# Substitutions in an antibody Fv against an HPF/RaiA family protein

An antibody bound at this site has to meet the face of a β-sheet, a loop and a helix carrying lysines and arginines, paying for the water it strips from each. The target was an HPF/RaiA family ribosome-associated protein from Alphaproteobacteria. All structures and effects on binding described here were predicted by a model, and none was measured at the bench.

Target sequence: MLVQINSDNNINAGEGFIADIEANLRERLSRYEDRLTRVEVHLRDVNAASNVGDDKQCTIEVRPNGLGPLTVTDAAGTVPQALAGATSKVLVALERTFGKLTSRKGH

Starting Fv: VH: EVQLVQSGAEVKKPGSSVKVSCKASGYSFLSYFLSWVRQAPGQGLEWMGEINPTTGSPYYAQKFQGRVTITADESTSTAYMELSSLRSEDTAVYYCARKDHELGIAFGYWGQGTLVTVSS VL: NFMLTQPHSVSESPGKTVTISCTRSSGSIDDAVVQWYQQRPGSAPTTVIYRNDERRSGVPDRFSGSIDSSSNSASLTISGLKTEDEADYYCQSYDDDNESSVFGGGTKLTVL

Folding the sequences together gives this model.
């Protein structure tokens, strides 16, 4: 599966940080690798000027086979927290969706 | 409560363009794609395309490629569909639609529809 | 894009059972999941079945969906037909290769 990590200009994400995000996401989604064509992550700082609480937003778009695009979003005070929340949401969605499809196809 | 409220009916001449709006409320606008589906009188549903409002990236049905432009404005929570080079065959009700679950795949929320009439 | 072909119309008497087919023209019906929508005149469609066989909340259990891989088709079955079931019905699936949603041509259900 293709993994793409995108951040807006208000998030300073170095190559090492992006590589760590990609590696972690590939590990957490590894059981779906054959069932996803791509995963896109979009990191935003929605309140950068104010520094208010949950101002880091992570949106994950996944492309599961035969379902069309699915998106999840989470927000937190830090990028790692927002990513972890969004990753947990997408895993729940994929488990619910592919658990049903795998059962049908396995017959 | 999720609501999708569309702009009013329009009468257009052949060769012109129409731009239909879909104002979203009751949910996080950036968290869902918005799709456009049309229905000619007495005809079936036809998917035109959709947009990811987070990225602004549109996805078009091949039939409409080159004539349709789908955009989103985060500041007003509004999506737009513009169809150019209108023909009489483009007379239809145009719907915006969103998936019915946070992670669902079915279109569970629909706008009220916008009748676009193309006549000379 | 593949096409989803439905019968143009079906009819049946109250209390009986009707099945509406949705046949995929190319590729396998099993490559995607199928949704079903009900549309009454003058109204937007509403979801009745999603993910092949799951009913949306509030849809009566006399509505059911199924897949038949051998005929490359999906089916919507409505048992115990009521006059309120008279509507247009559409199947829908997703085309990964073209990144697009595909609707079937629609079926007018008449309850006599």
């Amino acid at each position: 599966m293709l993994v793409q990590i995108n951040s807006d200009n208000n998030i300073n994400a170095g190559e090492g940080f992006i590589a760590d995000i990609e590696a972690n996401l590939r590990e957490r989604l590894s059981r779906y690798e054959d069932r996803l064509t791509r995963v896109e992550v979009h990191l935003r700082d929605v309140n950068a000027a104010s520094n208010v609480g949950d101002d880091k937003q992570c949106t994950i778009e996944v492309r599961p086979n035969g379902l069309g695009p699915l998106t999840v979003t989470d927000a937190a005070g830090t990028v790692p927290q927002a990513l972890a929340g969004a990753t947990s949401k997408v895993l729940v969605a994929l488990e619910r969706t592919f658990g049903k499809l795998t059962s049908r196809k396995g017959h | 409560e999720v609501q999708l409220v569309q702009s009013g009916a329009e009468v257009k001449k052949p060769g012109s363009s129409v731009k239909v709006s879909c104002k979203a409320s009751g949910y996080s606008f950036l968290s869902y794609f918005l799709s456009w589906v049309r229905q000619a009188p007495g005809q079936g549903l036809e998917w035109m395309g959709e947009i990811n409002p987070t990225t602004g990236s549109p996805y078009y049905a091949q039939k409409f490629q080159g004539r349709v432009t789908i955009t989103a404005d985060e500041s007003t929570s509004t999506a737009y569909m513009e169809l150019s080079s209108l023909r009489s065959e483009d007379t239809a009700v145009y719907y915006c639609a969103r998936k019915d679950h946070e992670l669902g795949i079915a279109f569970g929320y629909w706008g009220q529809g916008t009748l676009v009439t193309v006549s000379s | 894009n593949f096409m989803l072909t439905q019968p143009h119309s079906v009819s049946e008497s109250p209390g009986k059972t009707v099945t509406i087919s949705c046949t995929r023209s190319s590729g396998s019906i099993d490559d995607a999941v199928v949704q079903w929508y009900q549309q009454r005149p003058g109204s937007a469609p509403t979801t009745v079945i999603y993910r092949n066989d799951e009913r949306r909340s509030g849809v009566p259990d006399r509505f059911s969906g199924s897949i038949d891989s051998s005929s490359n088709s999906a089916s919507l079955t409505i048992s115990g037909l009521k006059t309120e079931d008279e509507a247009d019905y559409y199947c829908q699936s997703y085309d990964d290769d073209n990144e697009s949603s595909v609707f079937g041509g629609g079926t007018k259900l008449t309850v006599l």

Numbering is sequential along each chain. Antibody residues are marked VH or VL, and unmarked residues belong to the target. Each mutant was made from, and compared with, the best design so far, and only improvements were carried forward.

## VL D31Q

VL D31, in CDR-L1, only grazed target G66. Glutamine was predicted to be neutral. It lay loosely near N65, G66 and L101, probably too peripheral for the lost charge to matter.

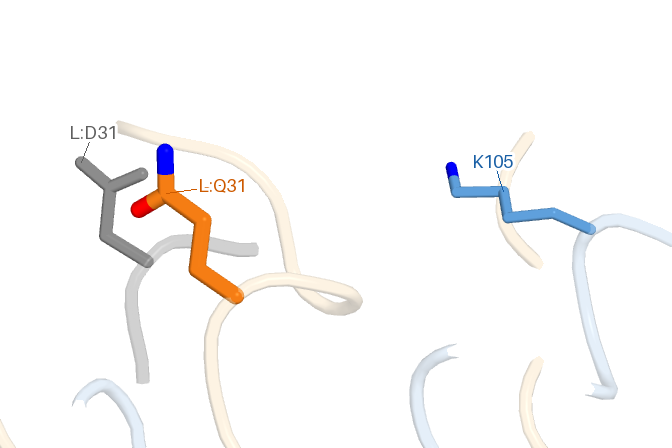
VL D31Q with target K105, showing the old side chain in gray, the new one in orange and the target in blue. The close-ups each come from a single predicted structure, whose polar contacts are dashed; the discussion ignores those that don't recur across predictions.

## VH Y32G

Despite its size, VH Y32 in CDR-H1 made only glancing contact with T71. By the model, glycine left the Fv about as likely to bind. Its backbone hydrogen-bonded to T71, while VH Y59 stopped packing against R63. The ring at VH 32 apparently contributed little.

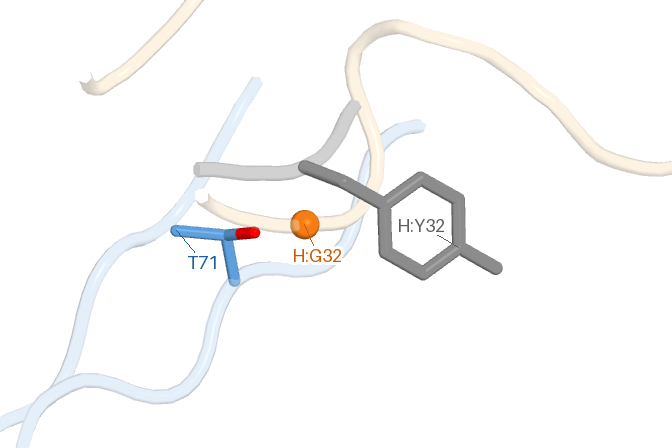
VH Y32G with target T71.

## VH I105N

VH I105, in CDR-H3, rested against L67 and L70. Asparagine was predicted to be beneficial, and this mutant became the best design so far. The amide hydrogen-bonded to the backbone of L67, G68 and P69 and still lay against L67, although VL V33 lost its contact with that leucine. Satisfying the loop's polar main chain, which an isoleucine side chain cannot do, probably explained the gain.

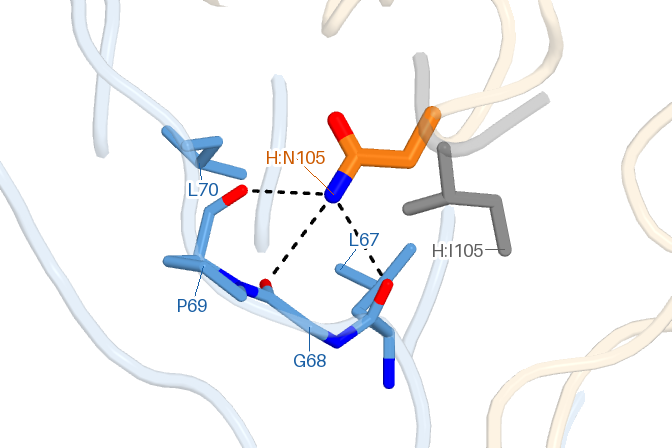
VH I105N with target L67, G68, P69 and L70.

## VH F33Y and VH T55Q

VH F33 in CDR-H1 covered E61, P69, L70 and T71, and VH T55 in CDR-H2 leaned on H42. The double mutant was far less likely to bind, by the model. Tyrosine hydrogen-bonded to E61 but left L70, and glutamine added a bond to E40. Meanwhile VH Y59 lost its bond to E61, and VH K99 its bond to the P69 backbone. The new polar groups may have disrupted a better network, though neither substitution can be blamed alone.

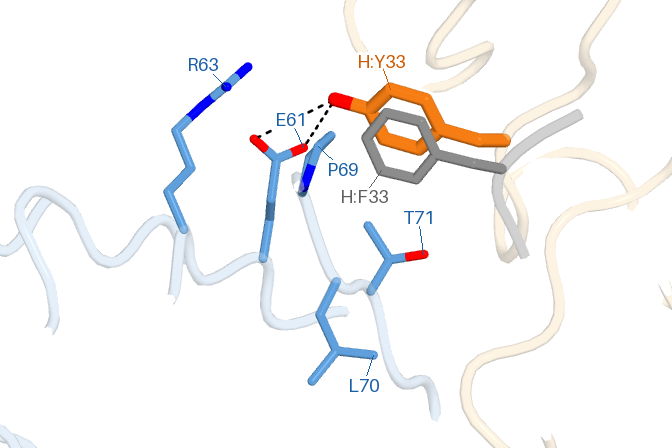
VH F33Y with target E61, R63, P69, L70 and T71.

## VH S31Y

VH S31, in CDR-H1, skimmed the strand from T71 to T73. With tyrosine the model made binding more likely, and the substitution was carried forward. The ring lay on T73 and the hydroxyl bonded to K89, while VH N52 gained a bond to T71. The longer reach seems to have outweighed losses elsewhere, including the salt bridge from framework VH E74 to R44.

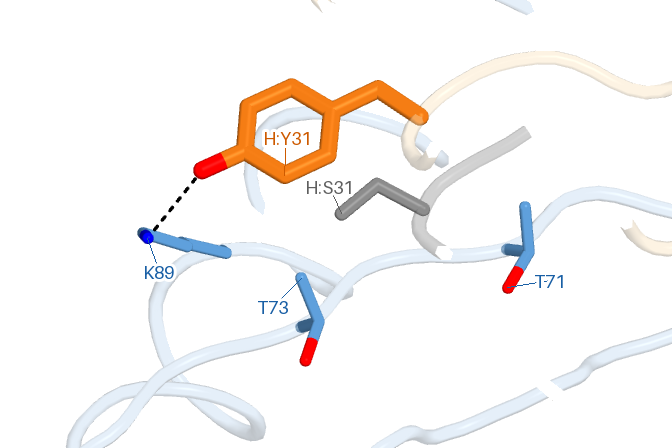
VH S31Y with target T71, T73 and K89.

## VH Y31D

The tyrosine spanning T73 and K89 was next replaced by aspartate. The prediction was neutral, so tyrosine stayed. Aspartate bonded to the T73 backbone and formed a salt bridge with K89, and VH E74 regained R44. A small acid could apparently serve the same partners as well as the aromatic side chain had.

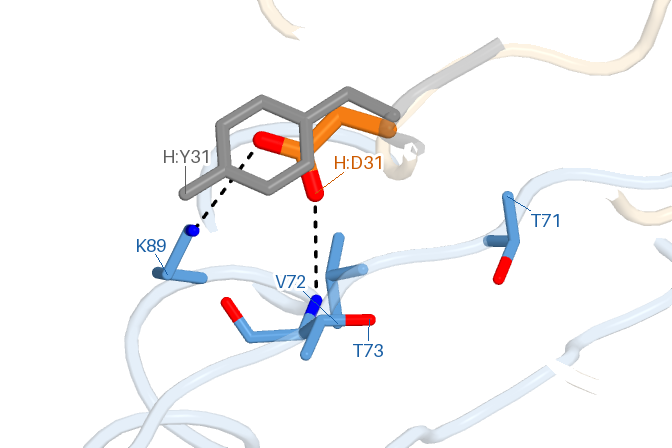
VH Y31D with target T71, V72, T73 and K89.

## VH F33V and VL Y94H

VH F33 lay across E61, P69, L70 and T71, while VL Y94 in CDR-L3 covered L67 to P69 and hydrogen-bonded to R63. Replacing both was predicted to be strongly deleterious. Valine scarcely reached P69 and T71. Histidine lay along G66 to G68 and bonded to the G68 backbone, but gave up P69 and R63. Lost aromatic packing around the proline is a plausible cause, though the two effects were not separated.

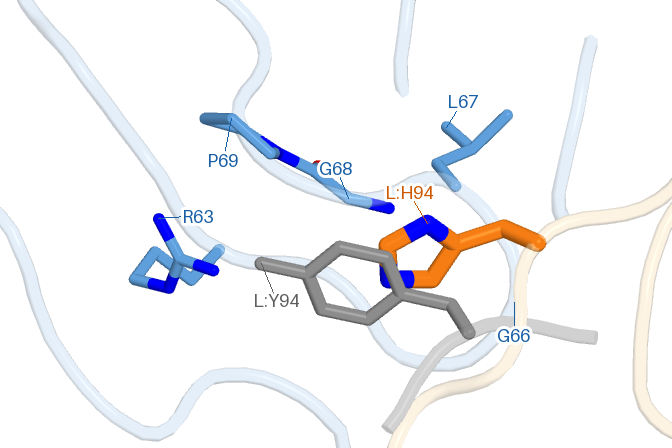
VL Y94H with target R63, G66, L67, G68 and P69.

## VL D53Y

VL D53, in CDR-L2, formed a salt bridge with K100. The tyrosine mutant was less likely to bind, by the model. Its ring settled against R104 instead, probably a poor exchange for a charge pair on this basic stretch.

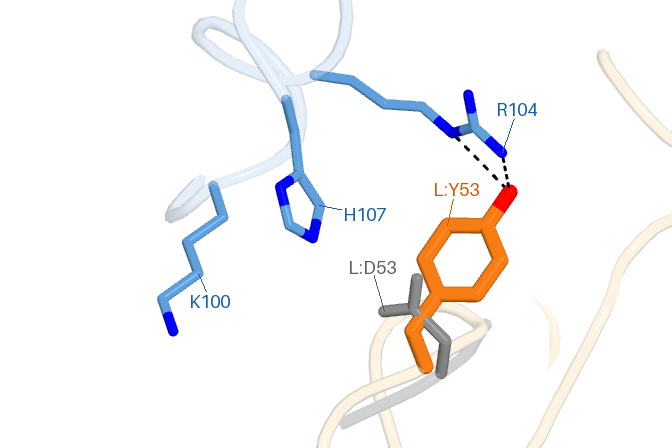
VL D53Y with target K100, R104 and H107.

## VH Y31D and VL A32S

VH Y31 engaged T73 and K89, and VL A32 in CDR-L1 sat against G66. Together these substitutions were predicted to be neutral. Aspartate bonded to the T73 backbone, this time without the K89 salt bridge. Serine found no stable partner, and VL V33 traded its backbone bond with G66 for packing. Gains elsewhere, including a bond from VH T54 to T73, may have compensated.

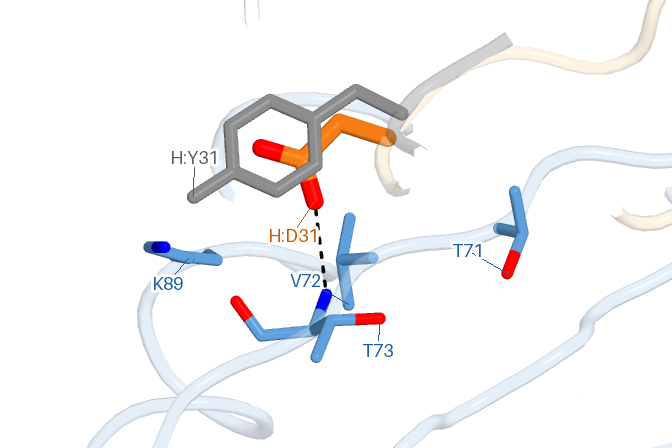
VH Y31D in the double mutant, with target T71, V72, T73 and K89.

## VL D96H

VL D96, in CDR-L3, touched N65 and hydrogen-bonded to the G66 backbone. By the model, histidine made binding much less likely. It kept the N65 contact but lost the bond, and further away VH Y31 released K89 and VH N52 released T71. The compact carboxylate may have helped set the position of the whole Fv on the loop.

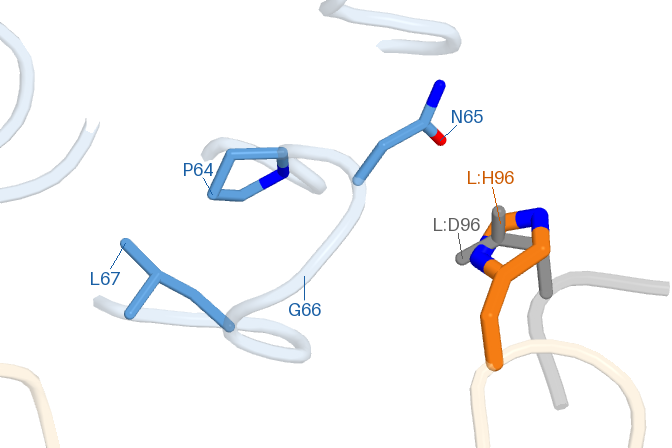
VL D96H with target P64, N65, G66 and L67.

## VH G104P

VH G104, in CDR-H3, merely brushed L67 and T97. Proline was predicted to be highly deleterious. It too brushed T97, so local contacts explain little. Its restricted backbone may have reshaped CDR-H3 and shifted the Fv, which would fit VH F33 losing L70 and VH Y31 losing K89.

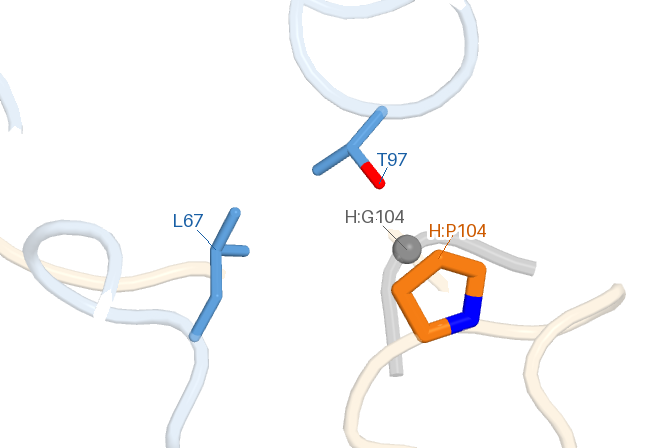
VH G104P with target L67 and T97.

## VH N105G

VH N105 hydrogen-bonded to the backbone of L67, G68 and P69. Removing its side chain left the Fv far less likely to bind, by the model. Glycine made only faint contact with L70. VH K99 picked up the P69 backbone, but that apparently could not replace the amide's hold on the loop.

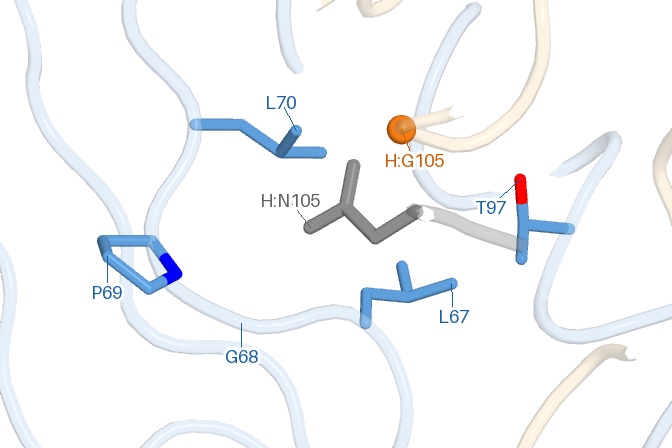
VH N105G with target L67, G68, P69, L70 and T97.

## VH N105F

Phenylalanine then replaced the same loop-bonding asparagine. This substitution was predicted to be neutral, and asparagine was retained. The ring spread over P64, L67 to L70 and T97, while VL R51 lost its bonds to the R96 and T97 backbone. Packing broader than isoleucine had offered seems to have made up for the missing hydrogen bonds.

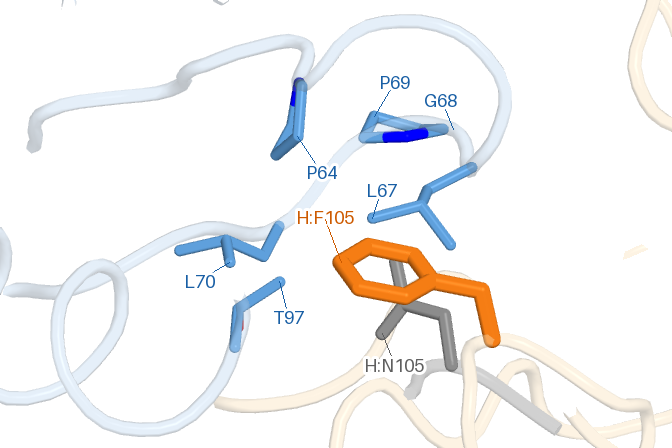
VH N105F with target P64, L67, G68, P69, L70 and T97.

## VH N105D

Here the amide that bonded to the backbone of L67 to P69 became a carboxylate of nearly the same shape. The predicted effect was strongly deleterious. Aspartate lay against L67 and L70 without those bonds. Its charged side chain cannot donate to a backbone carbonyl, and placing it among leucines probably added a desolvation cost.

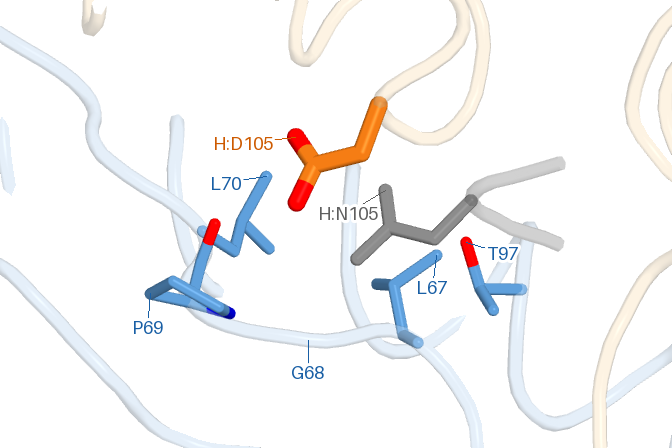
VH N105D with target L67, G68, P69, L70 and T97.

## VH Y31D and VH T54G

VH Y31 contacted T73 and K89, and VH T54 in CDR-H2 rested on T59. The pair of substitutions was predicted to be beneficial, giving a new best design so far. Aspartate bonded to the T73 backbone and paired with K89, while glycine lightly touched T59 and T73. VH L30 now met T73, VH E74 regained R44, and VH H101 moved from L70 to A93. Since VH Y31D alone was neutral, the gain seems to have needed the glycine, perhaps to let VH settle against the sheet. VH T54G was not tried alone.

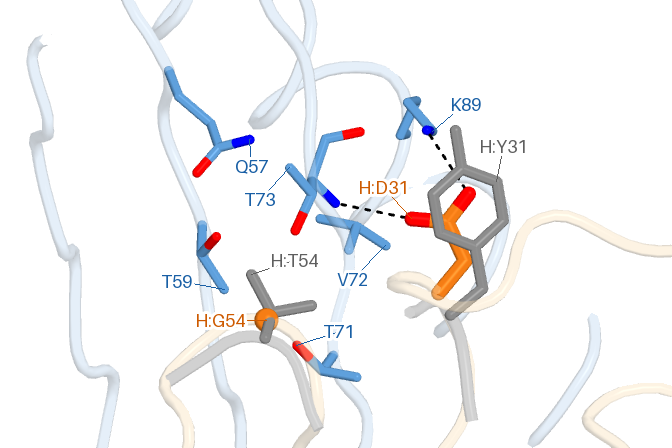
VH Y31D and VH T54G with target Q57, T59, T71, V72, T73 and K89.

## VH H101D

VH H101, in CDR-H3, lay against A93 and shared a main-chain hydrogen bond with T97. By the model, the aspartate mutant was about equally likely to bind, and histidine stayed. Aspartate kept the main-chain bond and exchanged A93 for packing and a salt bridge with R96, apparently an even trade.

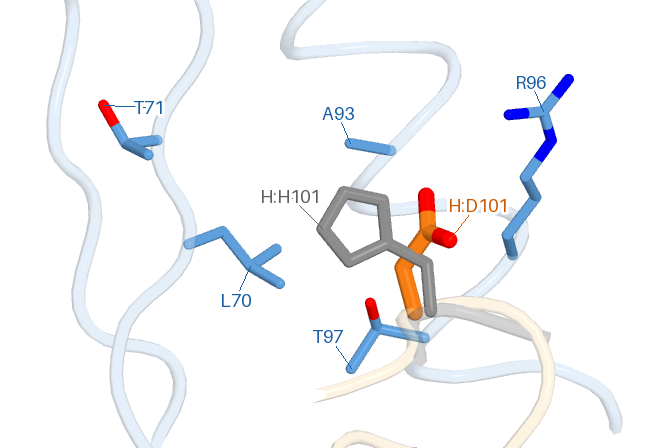
VH H101D with target L70, T71, A93, R96 and T97.

## The design with VH S31D, T54G and I105N

The best design overall carried VH S31D, VH T54G and VH I105N, with VL unchanged. By the model it was far more likely to bind than the start, and its interface was predicted with confidence.

Final Fv: VH: EVQLVQSGAEVKKPGSSVKVSCKASGYSFLDYFLSWVRQAPGQGLEWMGEINPGTGSPYYAQKFQGRVTITADESTSTAYMELSSLRSEDTAVYYCARKDHELGNAFGYWGQGTLVTVSS VL: NFMLTQPHSVSESPGKTVTISCTRSSGSIDDAVVQWYQQRPGSAPTTVIYRNDERRSGVPDRFSGSIDSSSNSASLTISGLKTEDEADYYCQSYDDDNESSVFGGGTKLTVL

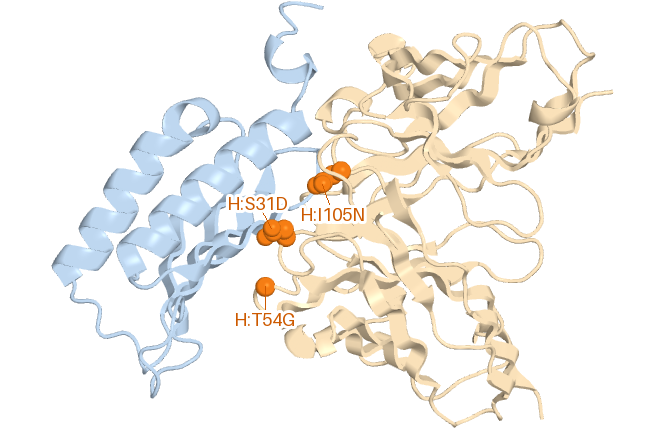
The whole final complex, with the target in pale blue, the Fv in pale orange and the side chains that differ from the start as orange spheres.

## What this target wants from a binder

The predictions favored a close hold on the target's N65 to P69 loop. At VH 105 that meant an amide able to bond to the backbone, or a broadly packing phenylalanine. Isoleucine served less well, and glycine and aspartate much less well. The favored designs also kept aspartate at VL 96, glycine at VH 104, and the rings of VH F33 and VL Y94 against P69, although those rings were changed only in double mutants.

Around the loop, the predictions favored partners for the target's lysines: tyrosine or aspartate at VH 31 for K89, and aspartate over tyrosine at VL 53 near K100, though that salt bridge was not among the final contacts. Aspartate at VH 31 did best alongside glycine at VH 54. VL 31, VL 32, VH 32 and VH 101 tolerated the substitutions tried. The changes to avoid, by the model, were proline at VH 104, an acid or no side chain at VH 105, histidine at VL 96, and the paired substitutions that altered the aromatic cover over P69.